The target was a site-specific DNA-methyltransferase (adenine-specific) from Bacillota.

Target sequence: MSDKLSLDQLEGFIDETCDFLRGDKDAEEFEEYVLAILFLKRLNDRFKLDREIRREKLVLKGLSESQISEDLEQRESYRLFVPTMARWDVVKQEKQDLGSYLMKAFAEIDDKNRGCLGLLNTINFMKTTETGERYITNEILAELMRRFEEINLADDHLAF

Starting binder sequence: KKHNMFYAKIFLFFAVLDAISKSYKNNESTDSVKKEAEKAKEKIMERYVDNPEDKEKLTKLYKKFLKNLLKLLN

All structures and effects below were computational predictions, and nothing was measured in the laboratory.

## Variant 1

The starting binder, the first working design, received p.Phe6Tyr, p.Phe13Leu, p.Lys43Glu and p.Asn68Met. In helix 1, Phe6 had touched target Ile14, Cys18, Glu31, Val34 and Leu35, and Phe13 target Phe39, Leu117 and Leu120. Lys43 (helix 2) had met target Phe160, and Asn68 (helix 3) target Cys116.

Predicted affinity decreased, and the variant was discarded. Tyr6 hydrogen-bonded to the target backbone but left Ile14, Cys18 and Val34, while Leu13 reached only target Leu35. Lost hydrophobic packing may have outweighed the added contacts of binder Met68.

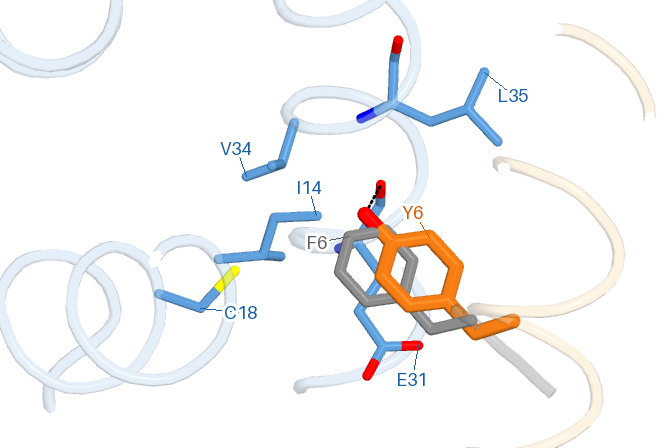
Binder p.Phe6Tyr (old side chain gray, new orange) with target Ile14, Cys18, Glu31, Val34 and Leu35 (blue). The close-ups each come from a single predicted structure, whose polar contacts are dashed; the text goes by what most predictions agree on, which may be fewer bonds.

## Variant 2

This variant combined p.Phe6Trp, p.Asp18Leu, p.Tyr48Lys and p.Phe65Thr. Phe6 had occupied the patch around target Ile14. Asp18, Tyr48 and Phe65, one from each helix, had contacted target Asp155, Glu11 and the Phe39/Leu119 pair, respectively.

The modelled interaction became much weaker. The binder could not be placed reliably, so no contacts could explain the loss.

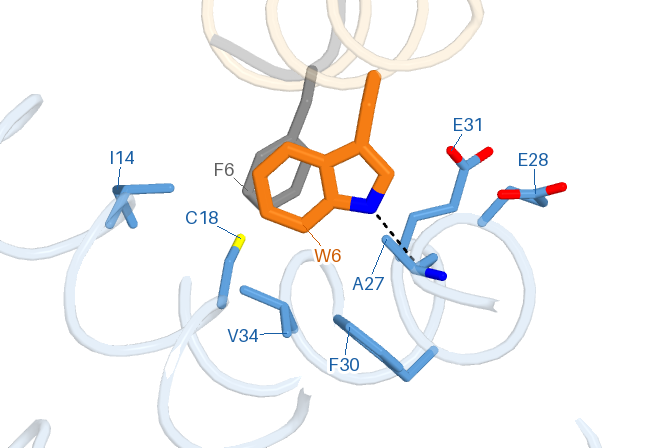
Binder p.Phe6Trp with target Ile14, Cys18, Glu31 and Val34.

## Variant 3

The mutations were p.Phe6Ile, p.Phe14Leu, p.Leu17Tyr and p.Leu73Phe. Further along helix 1 from Phe6, Phe14 had lain against target Phe39, Arg42, Leu153 and Leu158, and Leu17 against target Arg42 and Leu43. Leu73 had grazed target Arg79.

Predicted affinity fell sharply. The binder shifted, Ile6 retained only target Glu31, and Tyr17 additionally reached target Phe39 and Leu80. The bulkier residue 17 may have displaced the helix, although its effect was not isolated.

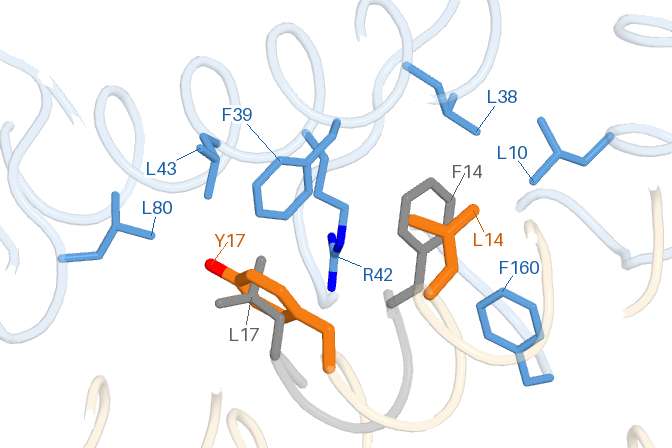
Binder p.Phe14Leu and p.Leu17Tyr with target Leu38, Phe39, Arg42 and Leu43.

## Variant 4

In helix 1, p.Phe11Val and p.Ile20Val replaced Phe11, which had touched target Leu7, Leu10 and Phe160, and Ile20, which had touched target Arg79.

Predicted affinity was essentially unchanged, and the working design stayed. Val11 kept target Leu7 and Phe160, while Val20 hardly reached Arg79, suggesting that both positions tolerated smaller hydrophobic residues.

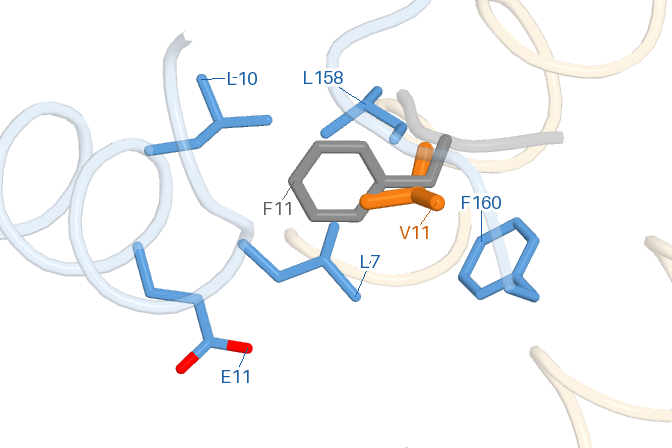
Binder p.Phe11Val with target Leu7, Leu10 and Phe160.

## Variant 5

Next came p.Ile10Val, p.Tyr48Phe, p.Lys64Leu and p.Asn68His. Ile10 (helix 1) had rested on target Leu35 and Leu38, Tyr48 had hydrogen-bonded to target Glu11, and Lys64 and Asn68 had met target Leu119 and Cys116, respectively.

The set was expected to reduce affinity. Packing partners were retained, but Phe48 lacked the hydroxyl that had bonded to target Glu11, a plausible contributor alongside the smaller binder Val10.

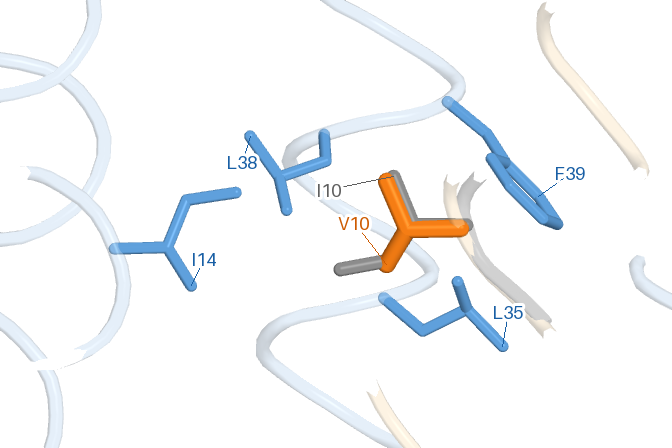
Binder p.Ile10Val with target Ile14, Leu35, Leu38 and Phe39.

## Variant 6

The helix 1 mutations p.Lys9Tyr and p.Tyr24Val altered residues that had touched target Leu35 and Arg79, respectively.

The modelled interaction weakened. Tyr9 found no stable partner, Val24 stayed against target Arg79, and binder Phe13 lost target Leu120. Reduced packing may have been responsible.

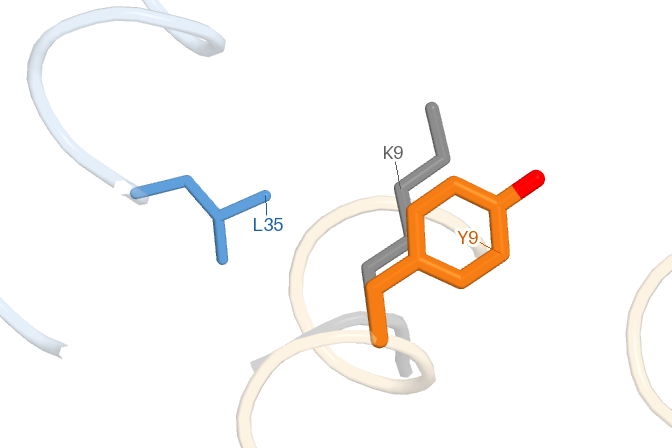
Binder p.Lys9Tyr with target Leu35.

## Variant 7

This variant carried p.Phe6Tyr, p.Ser21Lys, p.Lys64Tyr and p.Leu73Phe. The original residues had lain, in order, by the target's Ile14 patch, Arg46, Leu119 and, loosely, Arg79.

Predicted affinity declined. Tyr6 kept most of its patch and Phe73 engaged target Arg79, but Lys21 put a positive charge beside target Arg46, suggesting repulsion as one cause.

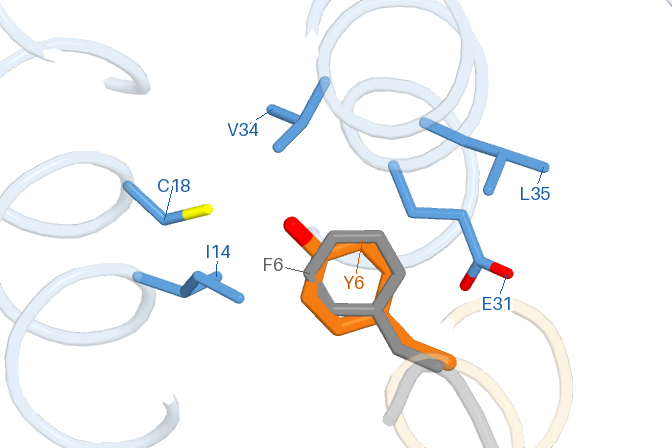
Binder p.Phe6Tyr with target Ile14, Cys18, Glu31 and Val34.

## Variant 8

Here p.Phe13Ile and p.Tyr24His accompanied p.Leu61Met and p.Leu72Phe in helix 3. Phe13 had sat by target Phe39, Tyr24 by target Arg79, and Leu61 marginally by target Leu119. Leu72 had touched target Arg79, Leu80, Asn113 and Cys116.

A weaker modelled interaction resulted. Phe72 exchanged target Arg79 and Leu80 for Arg114, perhaps because its ring fitted the leucine's site poorly. Binder Ile13 kept target Phe39 but lost Leu117 and Leu120.

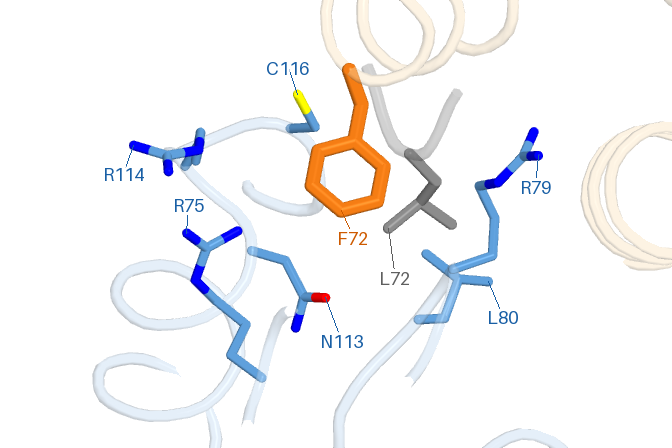
Binder p.Leu72Phe with target Arg79, Leu80, Asn113, Arg114 and Cys116.

## Variant 9

The binder received p.Phe6Tyr, p.Phe14Asp, p.Leu17Trp and p.Lys64Met. Phe14 and Leu17 had packed around target Arg42, Phe6 near target Ile14, and Lys64 against target Leu119.

Predicted affinity dropped steeply. Asp14 formed a salt bridge with target Arg42 but lost Phe39 and Leu153, while Trp17 extended to target Arg46 and Leu80. The ion pair probably did not repay placing a charge among hydrophobic residues, and the tryptophan may have added crowding.

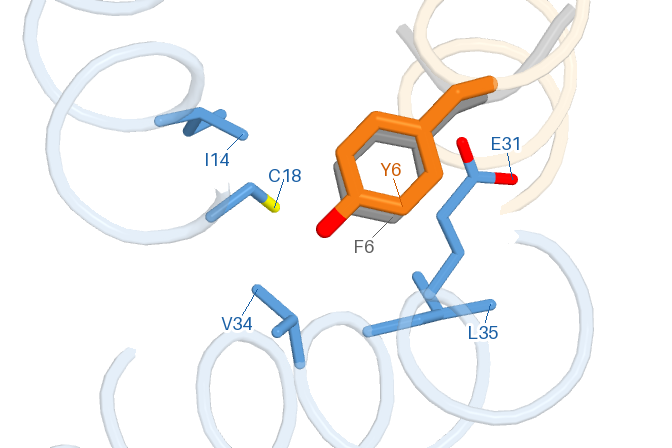
Binder p.Phe6Tyr beside target Ile14, Cys18, Glu31 and Val34.

## Variant 10

Both p.Phe6Tyr and p.Phe14Asp recurred, now with p.Asp18Tyr and p.Asn68Ile. The phenylalanines had covered largely hydrophobic patches, while Asp18 had adjoined target Asp155, and Asn68 target Cys116.

The combination was expected to reduce affinity greatly. Asp14 paired with target Arg42 and Arg46, and Tyr18 bonded to target Asp156, but binder Tyr6 made only glancing contact. New polar interactions apparently could not replace hydrophobic burial.

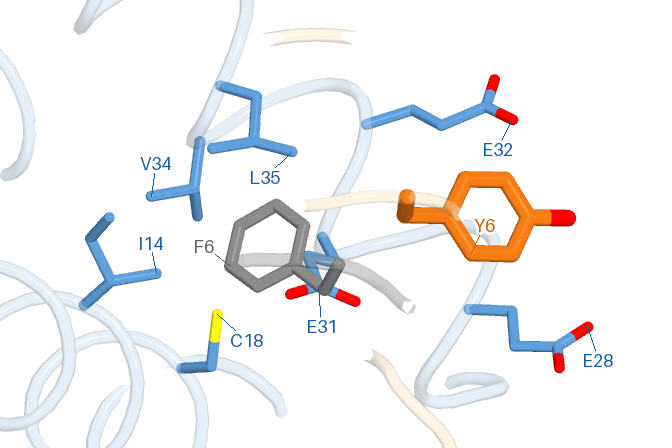
Binder p.Phe6Tyr with target Ile14, Glu28, Glu31 and Leu35.

## Variant 11

Helix 1 received p.Phe13Leu and p.Ser21Phe. Phe13 had contacted target Phe39, Leu117 and Leu120, and Ser21 target Arg46.

Predicted affinity increased, and this became the working design. Leu13 retained target Phe39 and Leu120, while Phe21 lay against target Arg46. Aromatic rings can stack favorably on arginine, which might explain the contrast with lysine in variant 7, but neither mutation was tested alone.

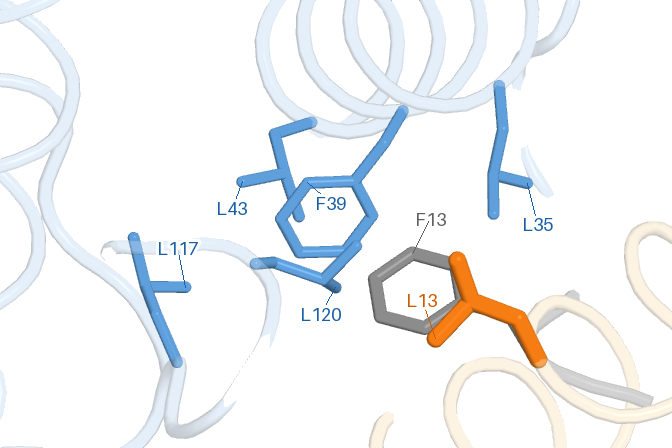
Binder p.Phe13Leu with target Phe39, Leu117 and Leu120.

## Variant 12

The new working design was given p.Phe11Tyr and p.Phe14Leu. Phe11 had touched target Leu7, Leu10, Glu11 and Phe160, and Phe14 target Leu10, Arg42, Leu153 and Leu158.

The modelled interaction held about steady, and neither mutation was kept. Tyr11 added a hydrogen bond to target Glu11, and Leu14 met target Leu38, Arg42 and Leu158. Position 14 seemed to need hydrophobicity more than a ring.

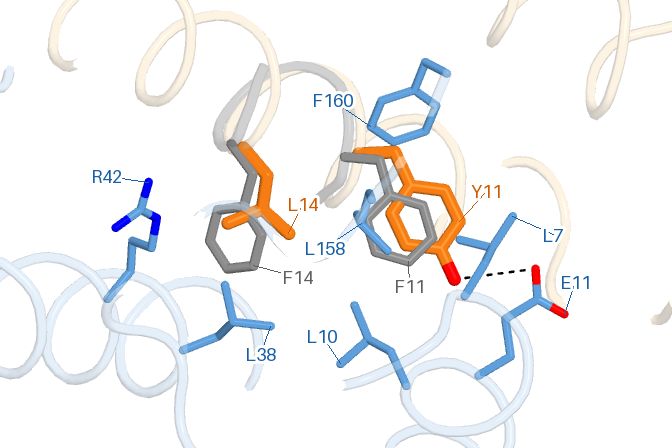
Binder p.Phe11Tyr and p.Phe14Leu with target Leu7, Glu11, Arg42 and Phe160.

## Variant 13

This variant joined p.Phe6Asn, p.Phe11Met, p.Leu13Ile and p.Phe65Ile. Phe6 had covered the target's Ile14 patch and Phe11 its Leu7 patch. Leu13 had touched target Phe39 and Leu120, the latter also brushed by binder Phe65.

Predicted affinity stayed about level, leaving the working design in place. Asn6 hydrogen-bonded to target Glu31 and the Glu28 backbone, possibly offsetting the lost ring. Binder Met11, Ile13 and Ile65 all made hydrophobic contacts.

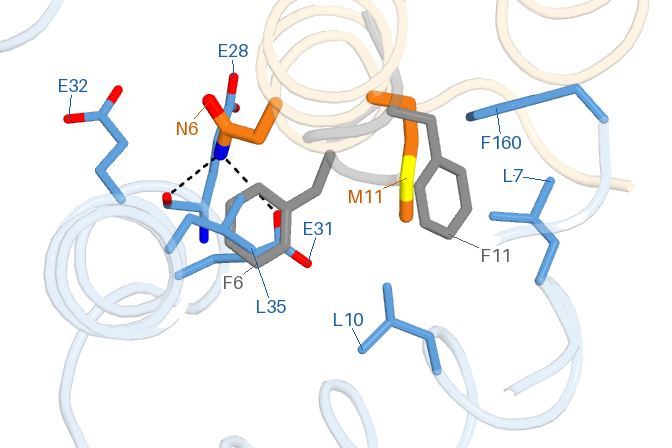
Binder p.Phe11Met and p.Phe6Asn with target Leu7, Glu28, Glu31 and Phe160.

## Variant 14

The mutations were p.His3Arg, p.Leu17Phe, p.Ile44Met and p.Lys71Asp. His3, in the N-terminal loop, had bonded to target Arg22. Leu17 had touched target Phe39 and Leu43, Ile44 target Phe160, and Lys71 the target's Arg114–Cys116 loop.

The modelled interaction became far weaker. Although Arg3 formed salt bridges with target Asp15, Asp19 and Glu31, it also approached the like-charged Arg22. Asp71 lost the bond to target Gly115, and a ring at binder position 17 may again have caused crowding.

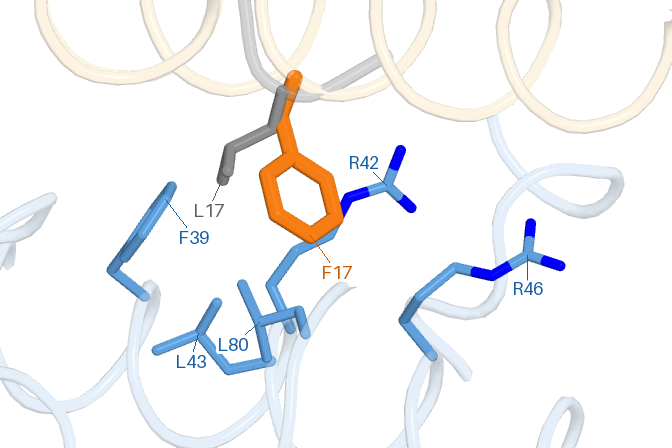
Binder p.Leu17Phe with target Phe39, Arg42, Leu43 and Arg46.

## Variant 15

Here p.Ile10Tyr came with p.Asp18Asn, p.Lys71Gln and p.Leu73Gln. Ile10 had nestled among target Ile14, Leu35 and Leu38, and Asp18 had formed a salt bridge with target Arg42. Lys71 and Leu73 had met the target's Arg114 loop and Arg79, respectively.

Predicted affinity decreased. The binder moved, Tyr10 met target Leu35, Ala36 and Phe39, and Asn18 offered target Arg42 only a hydrogen bond. Tyrosine was probably too large for the original site.

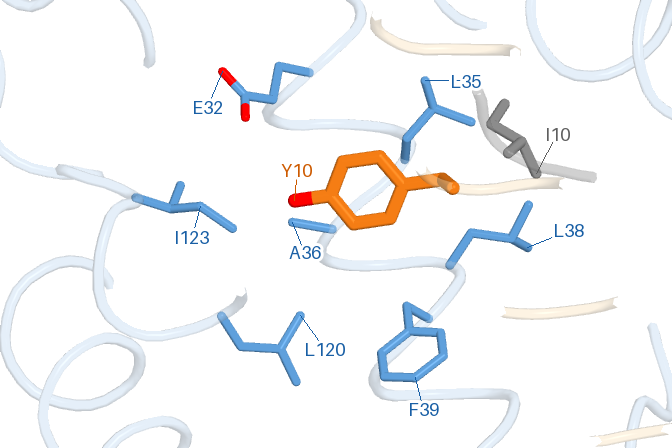
Binder p.Ile10Tyr with target Leu35, Ala36, Leu38 and Phe39.

## Variant 16

This variant combined p.His3Tyr, p.Tyr7Asn, p.Leu17Thr and p.Tyr24Ile. His3 had bonded to target Arg22, and Tyr7 to target Asp15 while touching Glu11 and Ile14. Leu17 had contacted target Phe39 and Leu43, and Tyr24 target Ser77 to Arg79.

The set was expected to enhance affinity and became the working design. Tyr3 lay along target Asp15 and Cys18 and bonded to Asp19, while Asn7 preserved the bond to target Asp15. Thr17 kept target Phe39 and bonded to Arg42, and Ile24 retained target Arg79. The new packing and hydrogen bonds plausibly helped, though no single mutation could be credited.

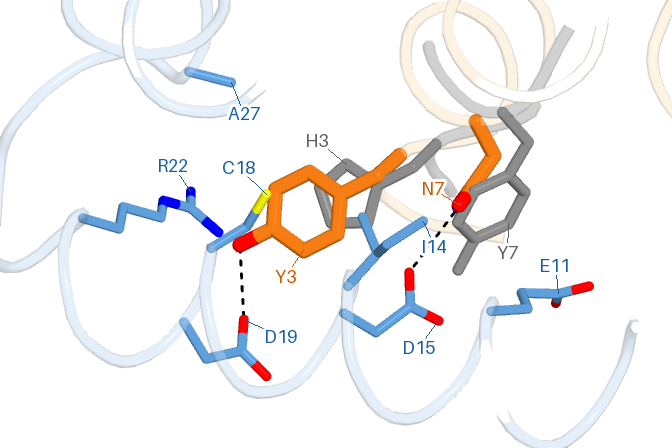
Binder p.His3Tyr and p.Tyr7Asn with target Asp15, Cys18, Asp19 and Arg22.

## Final design and target preferences

Variant 16 was the best design, with much higher predicted affinity than the start. It carried p.His3Tyr, p.Tyr7Asn, p.Phe13Leu, p.Leu17Thr, p.Ser21Phe and p.Tyr24Ile.

Final binder sequence: KKYNMFNAKIFLLFAVTDAIFKSIKNNESTDSVKKEAEKAKEKIMERYVDNPEDKEKLTKLYKKFLKNLLKLLN

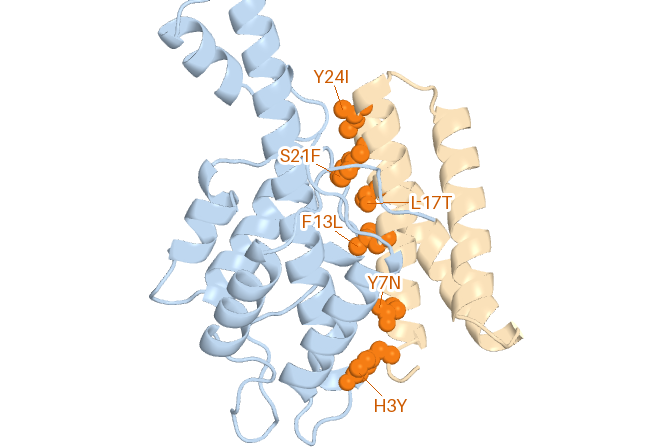
The final complex, with the target pale blue, the binder pale orange and side chains differing from the start as orange spheres.

The predictions favored a hydrophobic face on binder helix 1, where Phe6, Ile10, Phe11, Leu13 and Phe14 covered target Leu10, Ile14, Leu35, Leu38, Phe39 and Phe160. Position 11 accepted varied hydrophobic residues, 14 accepted leucine, and 6 accepted a hydrogen-bonding asparagine in one combination.

Around this face, they favored hydrogen-bond donors at binder positions 3, 7 and 48 for target Asp19, Asp15 and Glu11, respectively. A small polar residue at 17 and an acid at 18 suited target Arg42, and an aromatic at 21 suited target Arg46. Binder Arg47 paired with target Asp8 and Glu11, while binder Lys71 and Leu72 held the loop around target Cys116.

Because mutations always came in groups, the features to avoid remained inferences. The predictions disfavored binders with aromatics at 17, aspartate at 14, tyrosine at 10, tyrosine or tryptophan at 6, or lysine at 21.